Client: The target is a PadR family transcriptional regulator: MMGNSDNFRKGVMELLLLKIISEGDCYGYQISQTMKKLSNGVIAAAEGSMYTALNKLEKKGCVSDYRRRVGDRPERIYYHLEDAGREELDRLIADYAEFSEAVKIILNYAGDKKMLQKDIV

My starting design is an 82-residue minibinder: GYIRIRVFFDKEPDIYVVNFEAYVDENGEIESYYLQLTFEKFDLKGITEATLNLIKDMNKYIPGLNYTLTEEEVLKYVRQLQ

Backbone model:
């Protein structure tokens, strides 16, 4: 259900959500604005995709939610990182580091301009 | 299952909000799902269409949710923001 503005590969949305929540409890609009601001607009999350991922993380026990009202403003739903969520965040960071290193190796490949196959007669 | 829909303007980031809480019975337990749309400018038609599309997607995403609203019913909610 991701819109055209989503450019996430599988697993990156959960990684970024858990990272942002790990820095402090926050509500969904804060999360989406934080992604946009920190990435200088490069990373965009459709709200449906973000909340779908948040619901999945909650069902896994990685985050919990609670309602909070400050002053006379409407109440908001805040997300809190649970211990299982910190474990998942650590795993996703390690997976991404391995993936991104592999991509760097391929992008630095310089093909041999000579035809290396010698004729075998 | 059922959906609670709330619409409001949130002054501190100055956004229009359409908030959804879906409740479904999954094997004897009530599961809840939270989704939200935000808009920086009021656009009756645009917000209405986005809301209809989100409800359609929720029916696909959330097993056991069979919830529909007509365009007129959604317009009634969105007009509360005016």

How does it sit?

Consultant: Every structure and binding change here is computed from predicted interfaces, not measured. The binder's third strand runs along the target's Y29, E47, Y51, N55 and K59, making backbone hydrogen bonds to several of them. Binder D10, E12 and E21 form salt bridges with target R76, R73 and R67, respectively, while Y61, on the binder's first helix, rests against target T52.

Client: The first round is D10P/E12Q, replacing the first-strand and loop acids that pair with target R76 and R73. Is binding predicted to drop?

Consultant: Yes, sharply, and no reliable pose emerges. Losing both salt bridges may be responsible, and proline could distort the strand, but the effects can't be separated.

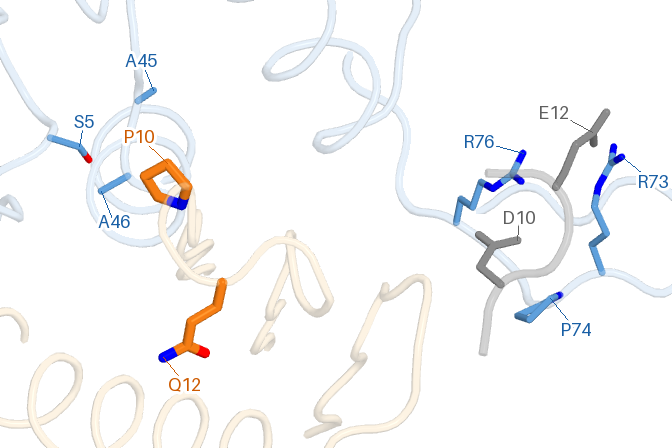
D10P/E12Q is overlaid on the earlier pose, with old side chains gray, new ones orange, and target residues including R73 and R76 blue. In every panel, a dashed line is a polar contact in that particular model; some don't hold up in repeat predictions, and the text doesn't count them.

Client: In the binder, Q36 lies against target Y51, and helix residue D57 grazes target M1. Would Q36M/D57E bind better or worse than the baseline, our best design so far?

Consultant: Worse, by prediction. M36 still meets target Y51, E57 has no stable partner, and binder S32 loses its backbone hydrogen bond to target K59. Either substitution could be responsible.

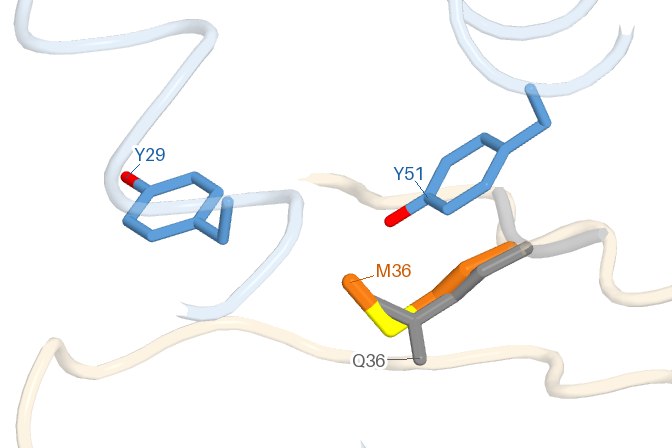
Q36M is shown with target Y29 and Y51.

Client: Is Q36K, putting a positive charge beside target Y51, an improvement?

Consultant: No, it's a large predicted step backward, with no convincing placement. Lysine may be costly to strip of water here.

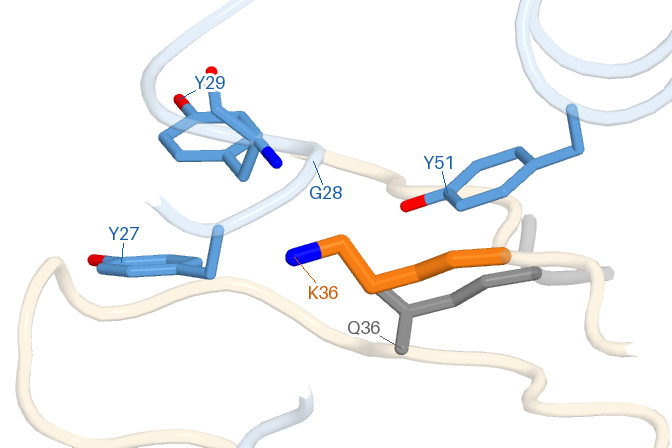
Q36K is overlaid on the earlier pose near target Y29 and Y51.

Client: Does Q36I strengthen binding at that same contact with target Y51?

Consultant: No, modelled binding gets much weaker, and the pose is uncertain. Isoleucine generally suits strands, but may lack the reach and polar tip this spot prefers.

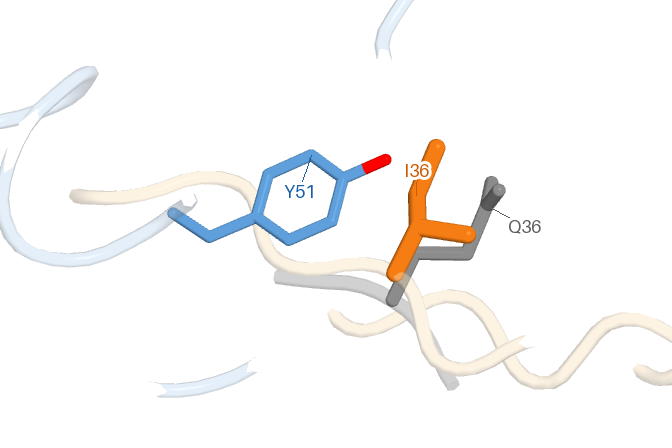
Q36I is overlaid on the earlier pose beside target Y51.

Client: Binder L35, also on the third strand, leans on target Y51 too. Is L35R an upgrade?

Consultant: No, a predicted downgrade. Arginine keeps that contact and hydrogen-bonds to target T52, but binder E31 and S32 lose their links to target K59, and binder Y33 leaves target N55. Accommodating it probably shifts the strand.

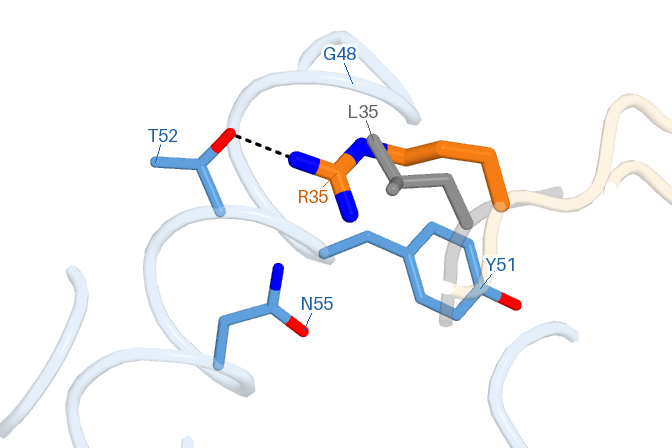
L35R is shown with target Y51, T52 and N55.

Client: Assume Q36E puts an acid against target Y51. Is binding predicted to drop?

Consultant: No, it's predicted to stay level, so the baseline keeps Q36. Glutamate retains the packing and adds a hydrogen bond to that tyrosine. Its glutamine-like shape probably fits, with the new bond perhaps offset by the cost of burying charge.

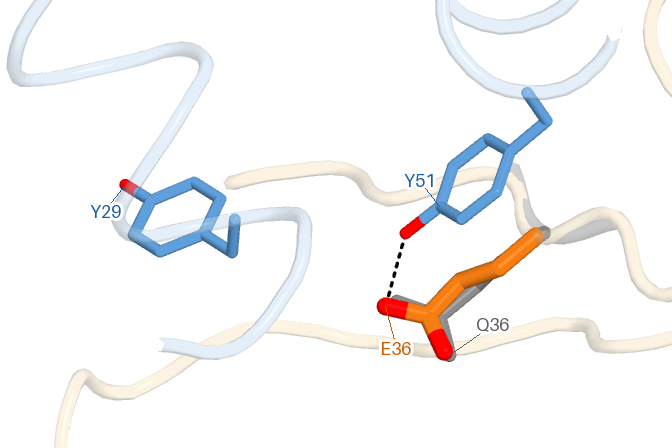
Q36E is shown with target Y29 and Y51.

Client: D10Q/Q36I alters the partners of target R76 and Y51. Would it bind better or worse?

Consultant: Far worse in the prediction, without a dependable pose. Q36I does that alone, so this says little about D10Q.

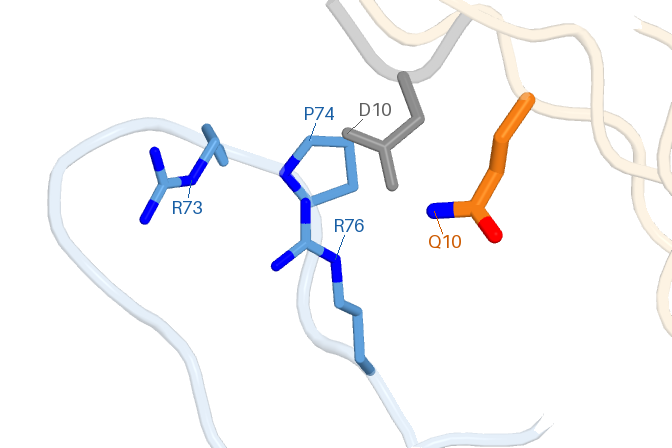
D10Q is overlaid on the earlier pose near target R73, P74 and R76.

Client: I15M/Q36M changes a second-strand contact with target Y29 along with the one to target Y51. Is it an improvement?

Consultant: No, it's a major computed setback, and the placement is unresolved. Two flexible methionines may hold those rings less firmly.

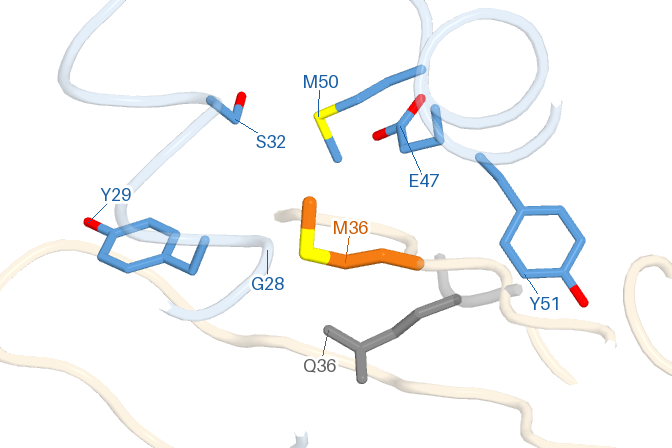
Q36M is shown with target Y29, E47 and Y51.

Client: Does Q36M alone, beside target Y51, strengthen binding?

Consultant: No, predicted binding weakens, although methionine touches both target Y29 and Y51. With only glutamate matching glutamine, an amide or acid tip seems preferred. The steeper loss in the previous round suggests I15M adds harm there.

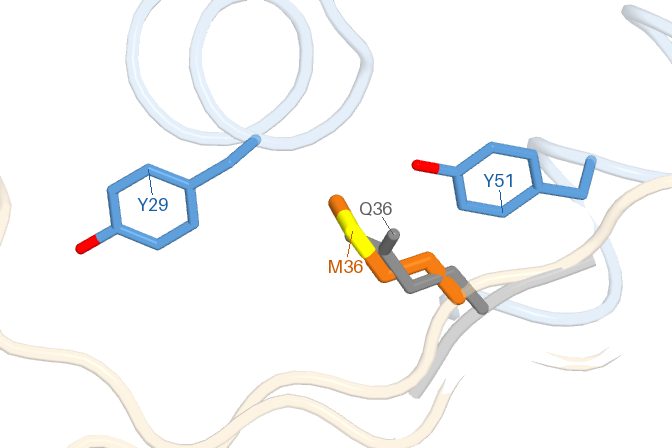
Q36M is shown beside target Y29 and Y51.

Client: Binder R6, on the first strand, sits near another positive charge, target R67. Is R6M an upgrade?

Consultant: No, a severe predicted downgrade, with no trustworthy pose. The contacts don't explain it, since removing a repulsion would ordinarily help.

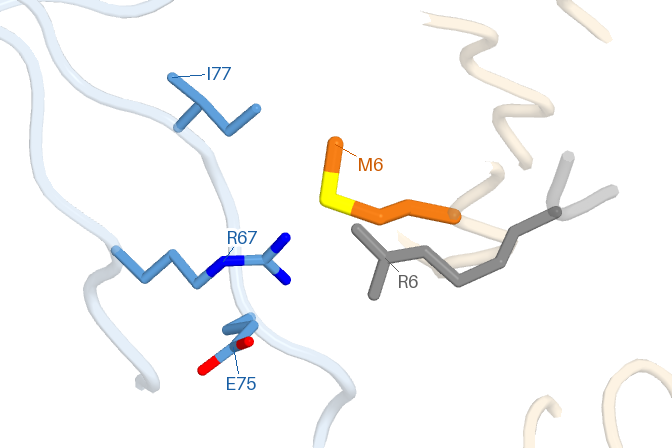
R6M is shown with target R67, E75 and I77.

Client: Binder Y23, on the second strand, has no lasting target contact. Binder Y34 nestles against target Y51 and I77, with a backbone hydrogen bond to target N55. With Y23K/Y34S, is binding predicted to drop?

Consultant: Yes, steeply, and no clear pose remains. Serine probably can't fill the space the ring leaves, though Y23K may contribute.

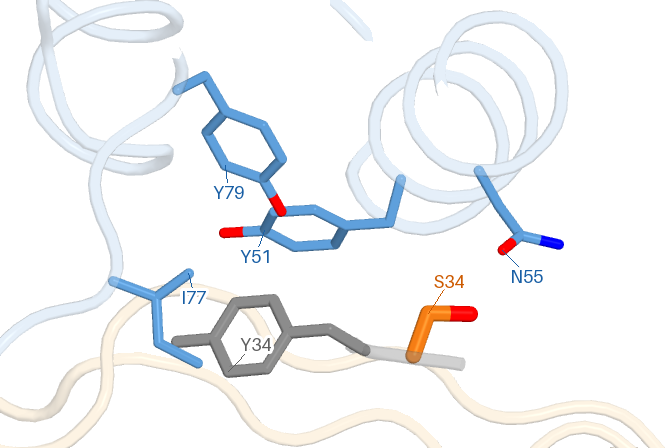
Y34S is shown with target Y51, N55 and I77.

Client: Would D57V, at the helix position brushing target M1, bind better or worse?

Consultant: Much worse, as modelled, with no settled placement. So faint a contact hardly explains that. Valine's poor fit to helices might matter.

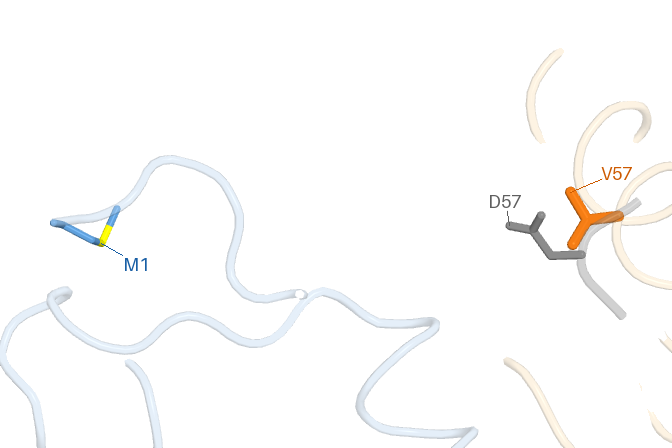
D57V is shown with target M1.

Client: Is D57N, at that same spot near target M1, an improvement?

Consultant: Yes, a predicted improvement, and it joins the baseline. N57 has no persistent target contact, while binder Y61 shifts its packing from target T52 to G48. The benefit looks indirect, perhaps from a neutral, polar residue letting the helix settle differently.

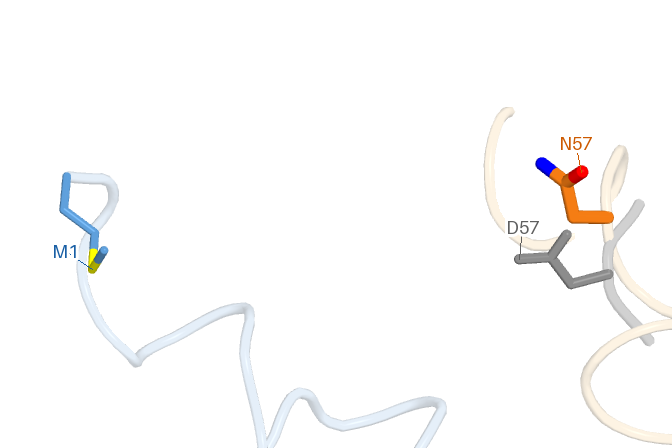
D57N is shown with target M1.

Client: Binder L35 touches target Y51, while L54 in the binder's helix makes no regular target contact. Does L35Y/L54Q strengthen binding?

Consultant: No, computed binding gets far weaker, and the pose is undetermined. Glutamine might disturb the binder's own hydrophobic packing, but this pair alone can't show that.

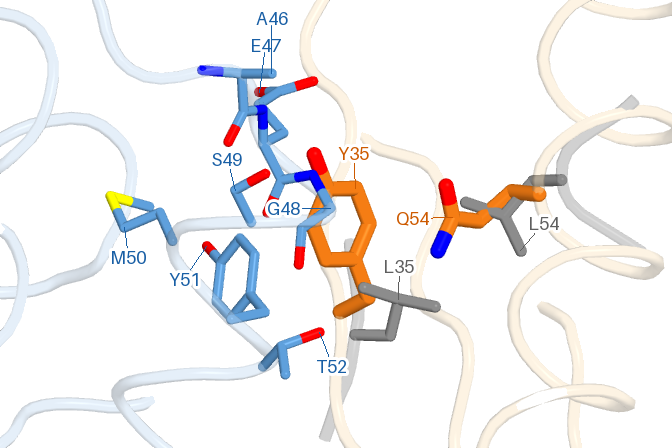
L35Y/L54Q is overlaid on the earlier pose near target G48, Y51 and T52.

Client: Is L35Y by itself, against target Y51, an upgrade?

Consultant: No, a predicted downgrade, though a milder one, which implicates L54Q in the larger loss. Y35 lies against target Y51 and T52 and hydrogen-bonds to the latter, but binder Y61 loses target G48. The two binder tyrosines may compete for room.

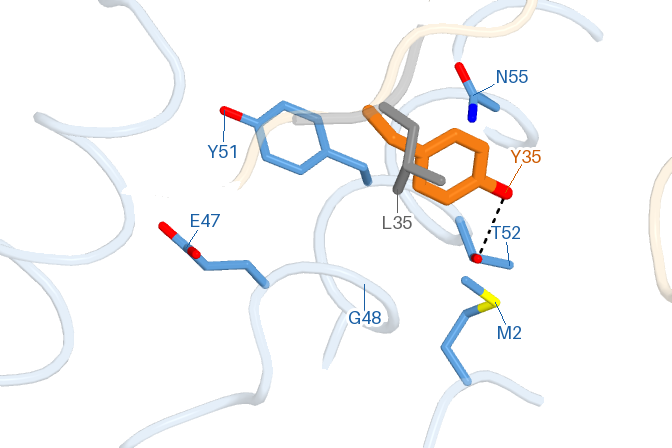
L35Y is shown with target G48, Y51 and T52.

Client: Assume L35Y/Y61E is introduced, changing the residues that touch target Y51 and G48. Is binding predicted to drop?

Consultant: No, it's predicted to rise greatly, and both substitutions enter the baseline. Y35 now covers target G48, Y51 and T52, with a hydrogen bond to the last. E61 only skims target T52, and a hydrogen bond from binder E40 to target Y29 is lost. Removing one ring plausibly makes room for the other, although Y61E isn't assessed alone.

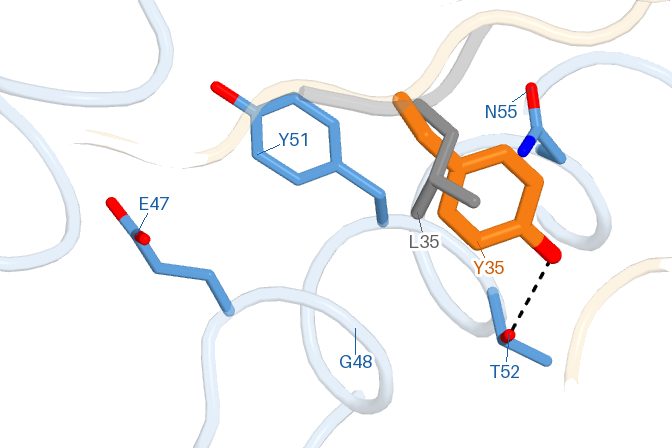
L35Y is shown among target G48, Y51, T52 and N55.

Client: Binder Y33, on the third strand, lies across target N55 and K59. Would Y33H bind better or worse?

Consultant: Worse, by prediction, so Y33 stays. Histidine just brushes target N55 and loses K59, probably because its smaller ring can't span both.

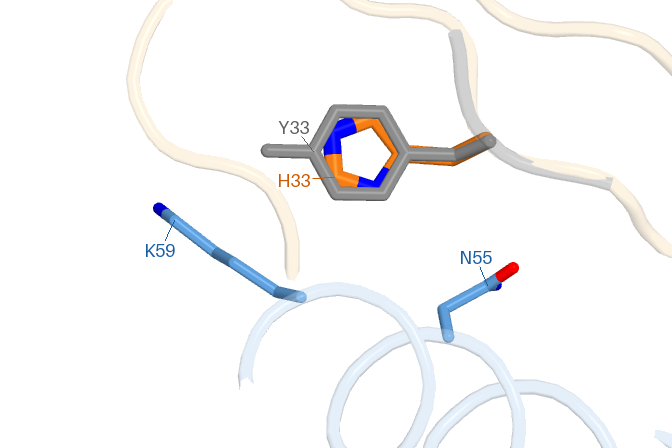
Y33H is shown with target N55 and K59.

Client: Which design comes out best overall?

Consultant: The one carrying L35Y/D57N/Y61E, predicted to bind far better than the start, with a confidently modelled interface: GYIRIRVFFDKEPDIYVVNFEAYVDENGEIESYYYQLTFEKFDLKGITEATLNLIKNMNKEIPGLNYTLTEEEVLKYVRQLQ

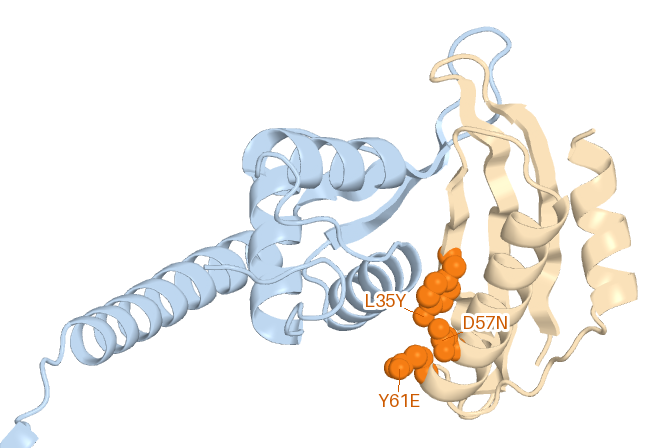
The final complex shows the target in pale blue and the binder in pale orange, with L35Y/D57N/Y61E as orange spheres.

Client: What does this target want from a binder?

Consultant: The predictions favor a third strand that hydrogen-bonds to target E47, N55 and K59 and presents large aromatic rings. Binder Y33 spans target N55 and K59, and binder Y34 meets target Y51 and I77. Tyrosine at binder position 35 is favored alongside E61, but not Y61. Position 36 prefers glutamine or glutamate against target Y51, and position 57 does best with asparagine.

Around that strand, the favored binder keeps acids at 10, 12, 21 and 31 facing the target's positive charges, and P13, I15 and T38 against target Y29. The predictions argue against lysine, isoleucine or methionine at binder position 36, arginine at 35, histidine at 33, valine at 57 and methionine at 6. They also warn against gaining one hydrogen bond at the expense of neighboring contacts.